The target is an XRE family transcriptional regulator, or possibly one domain of it. Its binding site is mostly helical and joins two stretches of the chain, mixing leucines and isoleucines with charged and polar residues. The binder is an antibody Fv, with residues numbered sequentially along each chain.

Target sequence: MNNTVLEFEDQIGLKPTSACRLMGVAYSTYAQYRSGRRDLPLYHEHHMRALLLLAKGELRSLILEYVDDL

Starting design: VH: QVQLQESGPGLVKPSQTLSLTCTVSGYSISRYYEYNWIRQHPGKGLEWIGYILAGGRTNYNPSLKSRVTISRDTSKNQFSLKLSSVTAADTAVYYCARERWNSSYWGQGTLVTVSS VL: DVVMTQSPLSLPVTLGQPASISCRSSQSLLYNGVDNFLEWFQQRPGQSPRLLIYGASTRASGVPDRFSGSGSGTDFTLKISRVEAEDVGVYYCYQTYKYPPTFGQGTKLEIK

Computed backbone of the complex, before any changes:
């Protein structure tokens, strides 16, 4: 299991199927990052970090735009 | 388990600077969340003061912005409020809170009285 | 600033009976046609506020299902289906649509 991906999910408060949509990553690829079968690219780590720097309303707006099944 | 605890003087004289610190345990303030200061007036209810984000960006209530500074010390896992030039109108219970898009978690609050 | 107006300000209720609290905003809180930036908080006597509802209608984690929120735009309602003794306290609506975020004046719920 990839600790960075699991911590992101816990921090952001989204299940994996929603988190992948927020990240713009197909679920099958996201699941490989999550399991550790595929290394998480640095640009995805940077993306996760950038999302965690937003105010709660800014992040909520992005979640509602990209994640339609909360 | 995450805990937030406000600390600082309970009594401040008019024209002085009110200074409070929120100590966060169980989570690093540099990792995530919005860290807020909110106060509760006996006669006016709740008022948002401002926030500092995990990355250090701040935002303040326009009604207070000329007198407010919110800062952090990540090595102590603390964020702080300074409110300058206080008057009796600044007497309130002051809360710190950690928030995200779907949750909100508040400290116990601390009373600050502005009096001679 | 967005003004949040609650009604009633005092709400005595018999145990086991429903309670309903109204909140009206001076501006629409509806974002992008889909989400209302409206929250409800509970403050029990001697305690800090606790988040009950976000997005006007979604219960926060750990909040009993007897609490529900509804409404959109400028008119919002918090309902408690069966009031329990632990529900005594002050209830606030809170908008996060525009800065500064603002609270309603509060509704004090008491058991009669």
């Amino acid at each position: 299991m990839n600790n960075t991906v699991l911590e992101f999910e816990d921090q952001i408060g989204l299940k994996p199927t929603s988190a992948c949509r927020l990240m713009g990553v197909a679920y099958s690829t996201y699941a490989q990052y999550r399991s550790g079968r595929r290394d998480l690219p640095l640009y995805h780590e940077h993306h996760m970090r950038a999302l965690l720097l937003l105010a709660k309303g800014e992040l909520r707006s992005l979640i509602l735009e990209y994640v339609d099944d909360l | 388990q995450v805990q937030l605890q406000e600390s600082g003087p309970g009594l401040v004289k008019p024209s002085q600077t009110l200074s409070l610190t929120c100590t966060v345990s169980g989570y690093s303030i540099s990792r995530y969340y919005e860290y807020n200061w909110i106060r509760q007036h006996p006669g006016k209810g709740l008022e948002w003061i401002g926030y500092i984000l995990a990355g250090g960006r701040t935002n303040y209530n326009p009604s207070l912005k000329s007198r407010v500074t919110i800062s952090r010390d990540t090595s102590k896992n603390q964020f702080s409020l300074k409110l300058s030039s206080v008057t009796a109108a600044d007497t309130a219970v002051y809360y710190c809170a950690r928030e995200r898009w779907n949750s909100s978690y508040w400290g116990q609050g601390t009373l600050v009285t502005v009096s001679s | 600033d967005v003004v949040m107006t609650q009604s009633p300000l005092s709400l005595p209720v018999t145990l086991g009976q429903p309670a309903s609290i109204s909140c009206r905003s001076s501006q629409s809180l509806l974002y992008n046609g889909v989400d209302n930036f409206l929250e409800w908080f509970q403050q029990r006597p001697g305690q800090s506020p606790r988040l009950l509802i976000y997005g006007a209608s979604t219960r926060a984690s750990g909040v009993p299902d007897r609490f529900s929120g509804s409404g959109s735009g400028t008119d919002f309602t918090l309902k408690i289906s069966r009031v329990e003794a632990e529900d005594v306290g002050v209830y606030y609506c809170y908008q996060t649509y525009k800065y500064p975020p603002t609270f309603g004046q509060g509704t004090k719920l008491e058991i009669k």

Every structure and outcome here is computed, and none has been confirmed by experiment. Each mutant is made from and compared with the incumbent, the best design so far.

## Mutant 1

Problem: Does heavy-chain Y33G favour binding or disfavour it?

Solution: Favours it, by prediction, and the mutant becomes the incumbent. The CDR-H1 tyrosine only grazes target Q11 and L52, and glycine makes no lasting contact. Removing the ring may let the loop settle more comfortably.

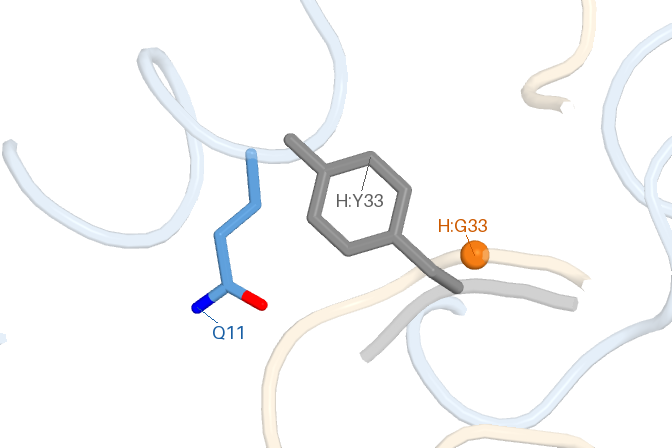
Heavy-chain Y33G near target Q11, with the old side chain gray, the new one orange and the target blue. Only one of the repeated predictions is pictured each time, with dashes for its possible hydrogen bonds; the text goes by what most predictions agree on, which may be fewer bonds.

## Mutant 2

Problem: What's the binding verdict on heavy-chain Y32F?

Solution: Unfavourable: much weaker predicted binding. Like tyrosine, phenylalanine makes a backbone hydrogen bond with target Q11 and packs against Q11, L52 and L59. The missing hydroxyl apparently matters, though these contacts do not show why.

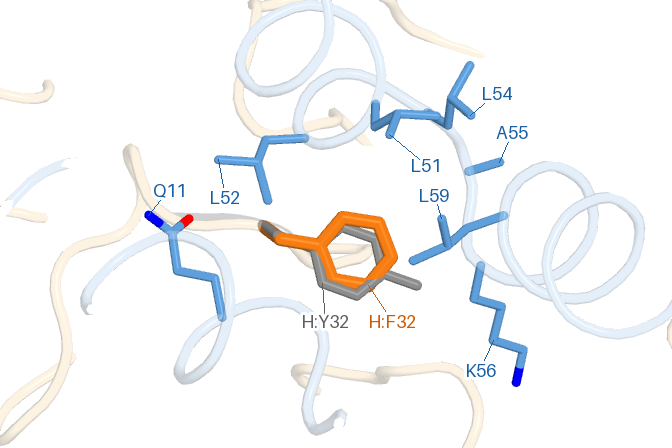
Heavy-chain Y32F among target Q11, L52 and L59.

## Mutant 3

Problem: Judge heavy-chain G55S + N102S with light-chain G55R: does binding drop?

Solution: Yes, the predicted drop is steep. The original residues, in CDR-H2, CDR-H3 and CDR-L2, just brush target L53, G13 and R60 respectively. The mutant cannot be placed reliably. Arginine beside target R60 could be repelled, but no replacement is tested alone.

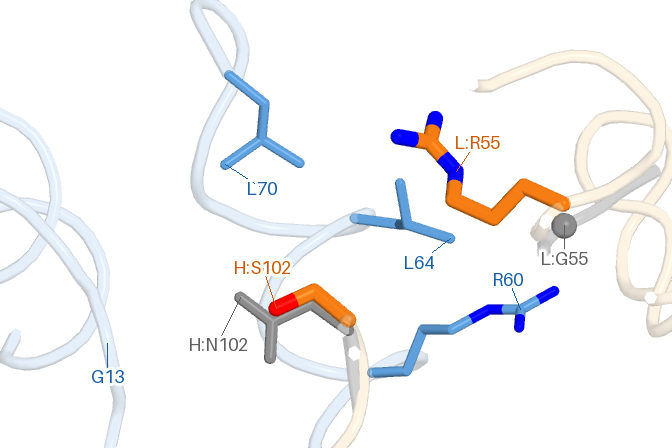
Light-chain G55R and heavy-chain N102S with target G13, R60, L64 and L70.

## Mutant 4

Problem: Does heavy-chain Y32R with light-chain E39T + Y94K favour binding or disfavour it?

Solution: Strongly disfavours it in the model, which finds no dependable arrangement. Arginine replaces a ring lying against target leucines, threonine removes the acid paired with target K56, and lysine adds positive charge near K56. Any of these could contribute.

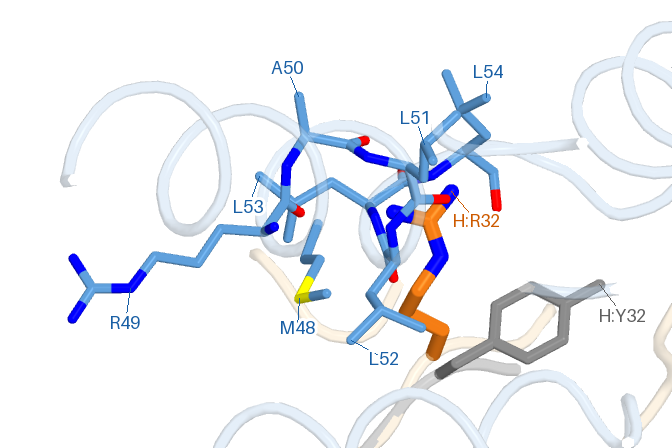
Heavy-chain Y32R laid onto the incumbent's pose, near target residues M48 to L54.

## Mutant 5

Problem: What's the binding verdict on heavy-chain Y51K?

Solution: Unfavourable: binding is expected to be far weaker. The CDR-H2 tyrosine lightly touches target A55, while lysine holds no contact. So small a contact hardly explains the loss; the ring may also support the surrounding loops.

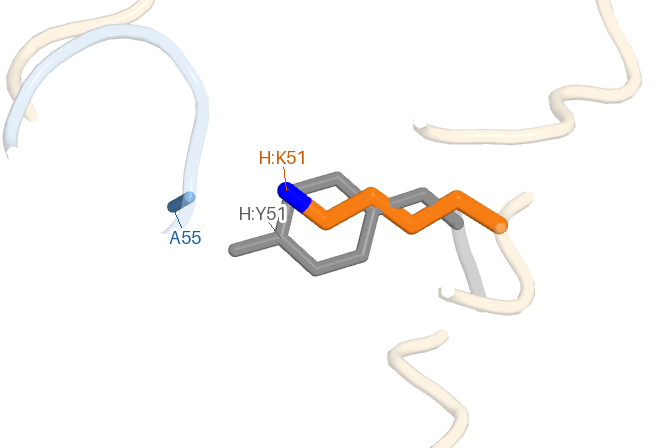
Heavy-chain Y51K beside target A55.

## Mutant 6

Problem: Judge heavy-chain Y51H + L53Y with light-chain Y31V: does binding drop?

Solution: Yes, predicted binding drops, and the antibody sits differently. Histidine loses the light touch on target A55, while the new tyrosine extends from A55 to G57 and E58. In CDR-L1, valine meets target V67 and D68 instead of S61. The new contacts apparently do not compensate for the shift.

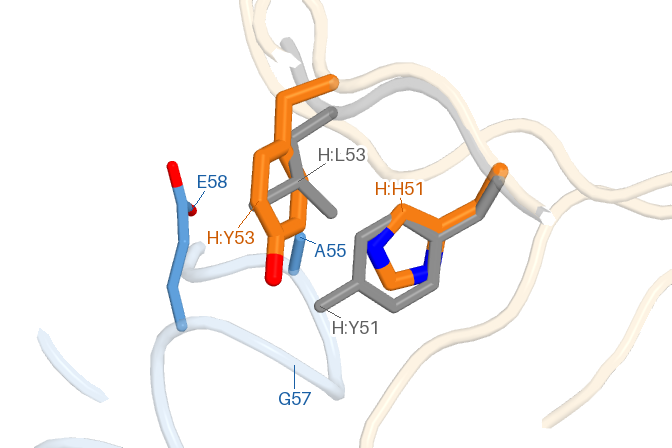
Heavy-chain L53Y + Y51H near target A55, G57 and E58, with the old binder laid onto the new pose.

## Mutant 7

Problem: Does heavy-chain W101D with light-chain T96W favour binding or disfavour it?

Solution: Heavily disfavours it, as modelled. The CDR-H3 tryptophan hydrogen-bonds to the target's I12 backbone and packs against L14, L59, R60, I63 and L70. Aspartate, ill suited to that largely hydrophobic patch, merely skims K56 and R60. The new CDR-L3 tryptophan adds target G57 and R60 to threonine's K56 contact, but leaves the patch uncovered.

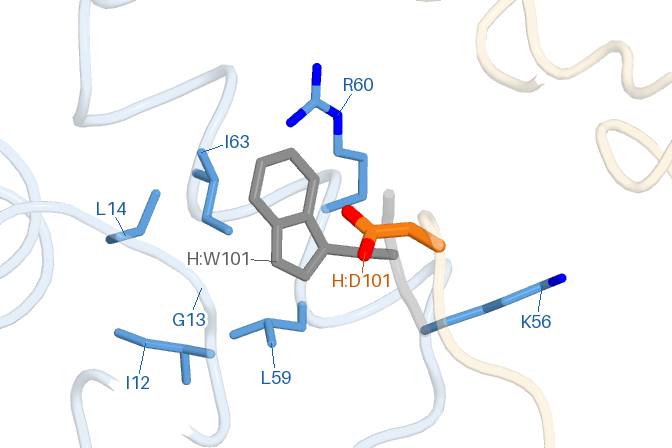
Heavy-chain W101D among target I12, L14, L59, R60 and I63.

## Mutant 8

Problem: What's the binding verdict on heavy-chain W101L?

Solution: Unfavourable: far weaker computed binding, with no trustworthy placement. Leucine is hydrophobic but lacks tryptophan's broad ring and the NH that can bond to the target's I12 backbone. Hydrophobicity alone seems insufficient.

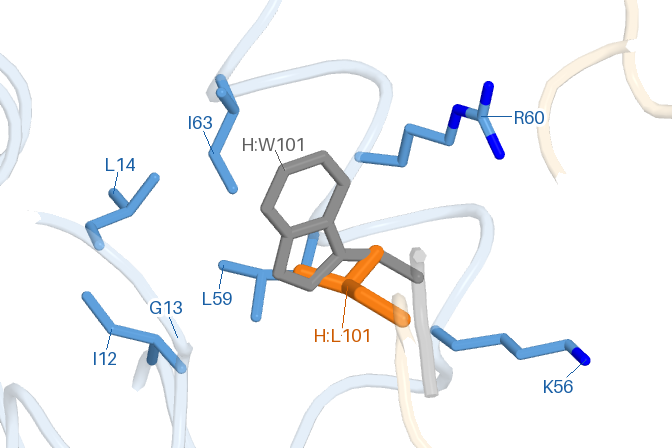
Heavy-chain W101L facing target I12, L14, L59 and I63.

## Mutant 9

Problem: Judge heavy-chain Y32W: does binding drop?

Solution: Yes, it is predicted to fall sharply. Tryptophan keeps tyrosine's contacts, adds target I12 and K56, and hydrogen-bonds to the L54 backbone. However, heavy-chain E99 stops packing against target K56, and heavy-chain W101 loses target L59. The larger ring may crowd its neighbours.

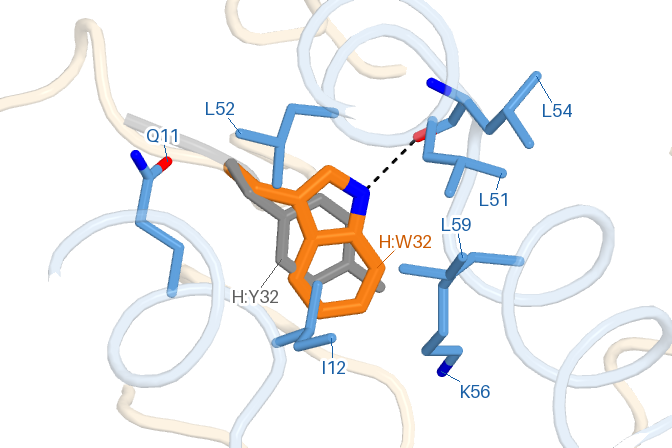
Heavy-chain Y32W among target Q11, I12, L52, L54, K56 and L59.

## Mutant 10

Problem: Does light-chain N36E favour binding or disfavour it?

Solution: Disfavours it, according to the prediction. The CDR-L1 asparagine only grazes target R60. Glutamate gains a backbone hydrogen bond with R60 but no salt bridge, and the contacts leave the decline unexplained.

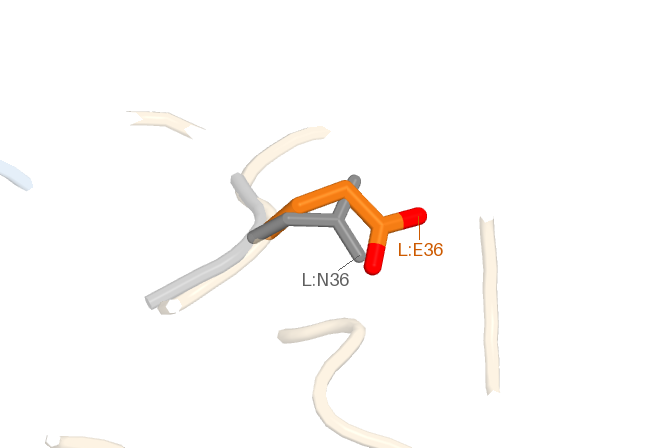
Light-chain N36E, with no target residue close enough to be drawn.

## Mutant 11

Problem: What's the binding verdict on heavy-chain L53E with light-chain Y31F?

Solution: Unfavourable: much weaker modelled binding. Phenylalanine still rests on target S61, but glutamate gives up leucine's packing against target A55. Heavy-chain E34 also loses A55, and the salt bridge from heavy-chain R57 to target E58 breaks. New bonds to target R60 apparently cannot make up for this.

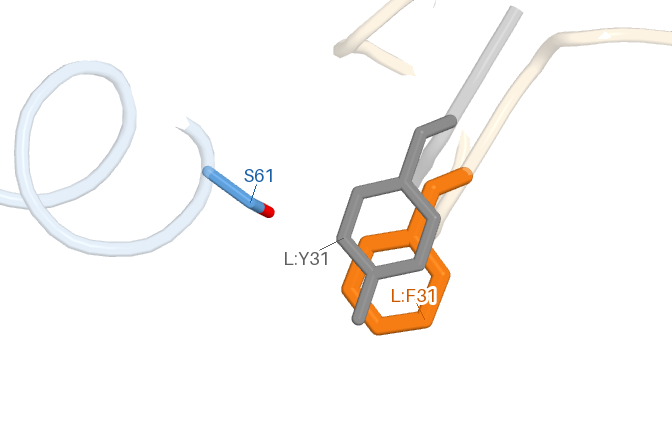
Light-chain Y31F beside target S61.

## Mutant 12

Problem: Judge heavy-chain R31S + G55M: does binding drop?

Solution: Yes, expected binding plunges. The CDR-H1 arginine forms salt bridges with target E7 and D10 and packs against Q11; short, neutral serine only brushes Q11. Methionine gains packing against target L53, but heavy-chain L53 and R57 lose target A55 and E58. Either replacement could be responsible.

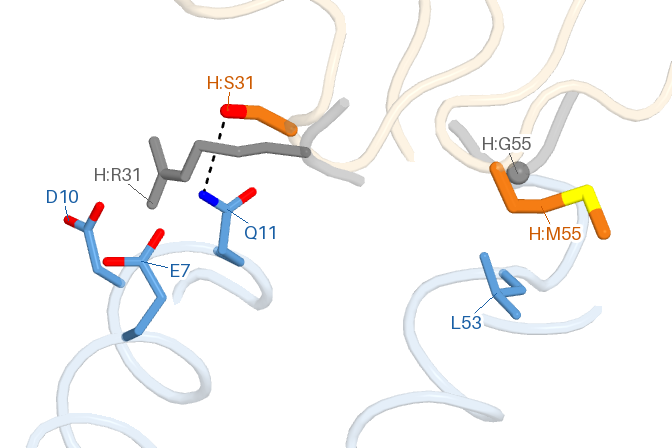
Heavy-chain R31S + G55M with target E7, D10, Q11 and L53.

## Mutant 13

Problem: Does heavy-chain Y32F + L53F with light-chain Y94L favour binding or disfavour it?

Solution: Greatly disfavours it in the calculation. Heavy-chain F32 keeps tyrosine's contacts but is already costly alone. Heavy-chain F53 packs against target L53 and L54 instead of A55, and light-chain L94 loses a faint touch on target K56. Heavy-chain R57 trades its target E58 salt bridge for a hydrogen bond to the target's L53 backbone.

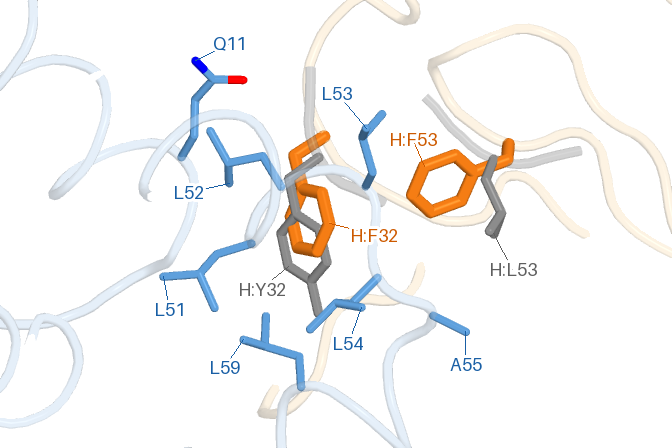
Heavy-chain Y32F + L53F near target Q11, L52, L53, L54, A55 and L59.

## Mutant 14

Problem: What's the binding verdict on heavy-chain Y32K with light-chain Y54N?

Solution: Unfavourable: far weaker predicted binding, and the placement is uncertain. Lysine brings charge to where a ring meets target L52 and L59, while asparagine removes a framework ring lying against target R60. The two effects cannot be separated.

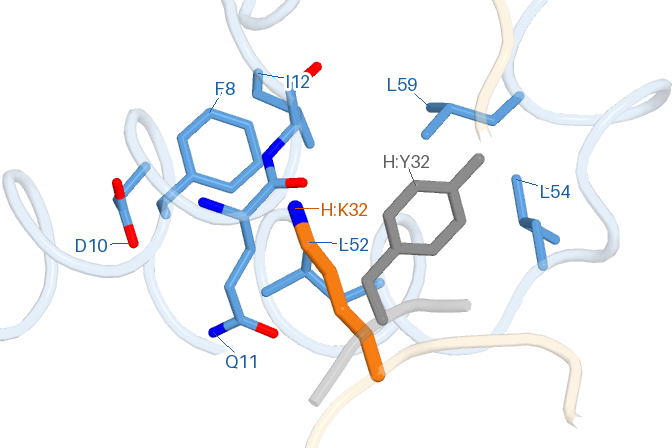
Heavy-chain Y32K laid onto the incumbent's pose, near target Q11, L52 and L59.

## Mutant 15

Problem: Judge heavy-chain R100S with light-chain D35S: does binding drop?

Solution: No, predicted binding climbs, and this mutant becomes the incumbent. The CDR-H3 serine gives up arginine's hydrogen bonds to the target's D10 and Q11 backbone. The CDR-L1 serine loses aspartate's salt bridge with target R60 and most of its L64 contact. Meanwhile, R60 gains a backbone hydrogen bond with heavy-chain W101 and a salt bridge with light-chain E39. Removing a bulky positive residue near target K56 and R60 may help, but neither replacement is isolated.

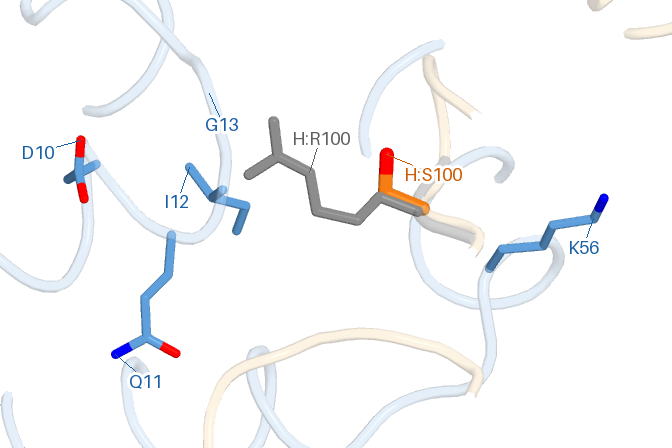
Heavy-chain R100S near target D10, Q11 and K56.

## Mutant 16

Problem: Does heavy-chain E99D with light-chain K98R favour binding or disfavour it?

Solution: Disfavours it, the model suggests. Aspartate keeps glutamate's packing and salt bridge with target K56, and neither CDR-L3 side chain holds a target contact. Yet heavy-chain L53 and R57 lose target A55 and E58. Even conservative replacements may shift distant contacts.

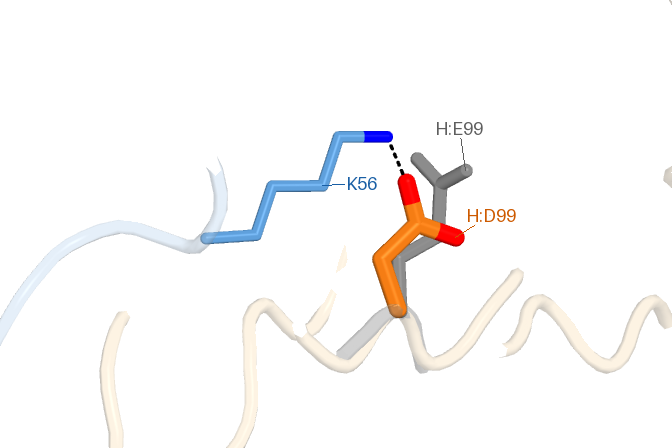
Heavy-chain E99D beside target K56.

## Mutant 17

Problem: What's the binding verdict on light-chain Y31Q + S35D + Y94P?

Solution: Favourable: stronger predicted binding, making this the incumbent. Glutamine turns packing against target S61 into a hydrogen bond. The restored aspartate again pairs with target R60 and packs against L64, while proline drops a marginal K56 contact. R60 loses its two recently gained bonds, and heavy-chain E99 stops packing against K56. The polar pairings plausibly outweigh these losses, though the credit belongs to the set.

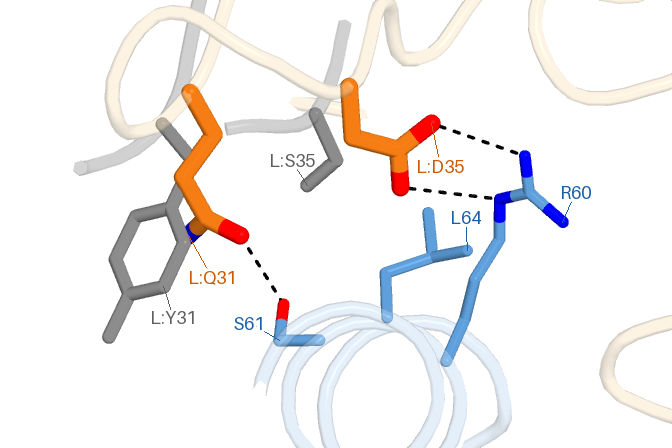
Light-chain S35D + Y31Q with target R60, S61 and L64.

## Mutant 18

Problem: Judge heavy-chain A54D + S100I with light-chain Y99T: does binding drop?

Solution: Yes, computed binding drops a long way. Aspartate puts a charge beside target L52, isoleucine grazes target K56 just as serine does, and threonine loses a faint touch on target A55. Heavy-chain L53 and R57 again lose A55 and E58, and light-chain T96 loses K56, which may account for the fall.

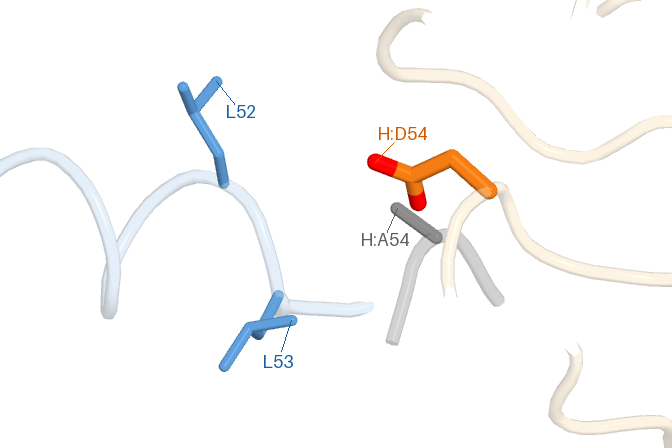
Heavy-chain A54D near target L52 and L53.

## What the target wants

The best design is mutant 17, predicted to bind far better than the start, with a confidently modelled interface. It carries heavy-chain Y33G + R100S and light-chain Y31Q + Y94P; light-chain position 35 is back to aspartate.

Final design: VH: QVQLQESGPGLVKPSQTLSLTCTVSGYSISRYGEYNWIRQHPGKGLEWIGYILAGGRTNYNPSLKSRVTISRDTSKNQFSLKLSSVTAADTAVYYCARESWNSSYWGQGTLVTVSS VL: DVVMTQSPLSLPVTLGQPASISCRSSQSLLQNGVDNFLEWFQQRPGQSPRLLIYGASTRASGVPDRFSGSGSGTDFTLKISRVEAEDVGVYYCPQTYKYPPTFGQGTKLEIK

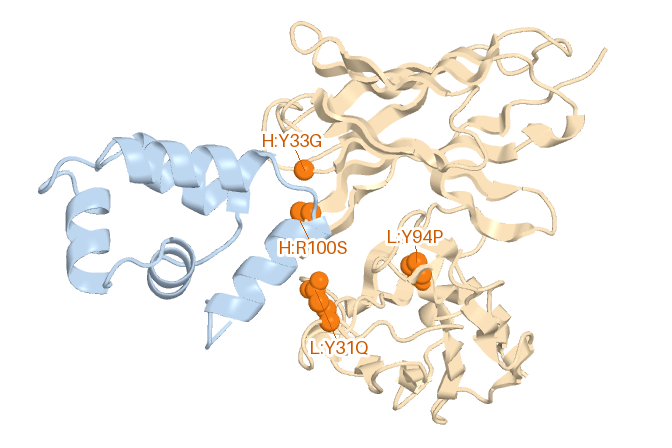
The final complex, with the target pale blue, the binder pale orange and side chains that differ from the start as orange spheres.

The predictions favour two aromatic anchors. Heavy-chain W101 covers the target's L14, L59, I63 and L70 patch and bonds to the I12 backbone. Heavy-chain Y32 fits against target Q11, L52 and L59, where neither phenylalanine nor tryptophan substitutes. Heavy-chain Y51 and L53 are best kept against target A55.

Around them, the favoured design matches charges: heavy-chain R31 with target E7 and D10, heavy-chain R57 with target E58, heavy-chain E99 and light-chain E39 with target K56, and light-chain D35 with target R60. Light-chain Q31 offers target S61 a polar partner. Small residues suit heavy-chain position 33 and, with less certainty, position 100.

The predictions argue against resizing the anchors, putting charge against the target's hydrophobic residues, or adding contacts at a neighbour's expense. They also warn against disturbing CDR-H2 at target A55 and E58, since every mutant that loses the E58 salt bridge fares worse.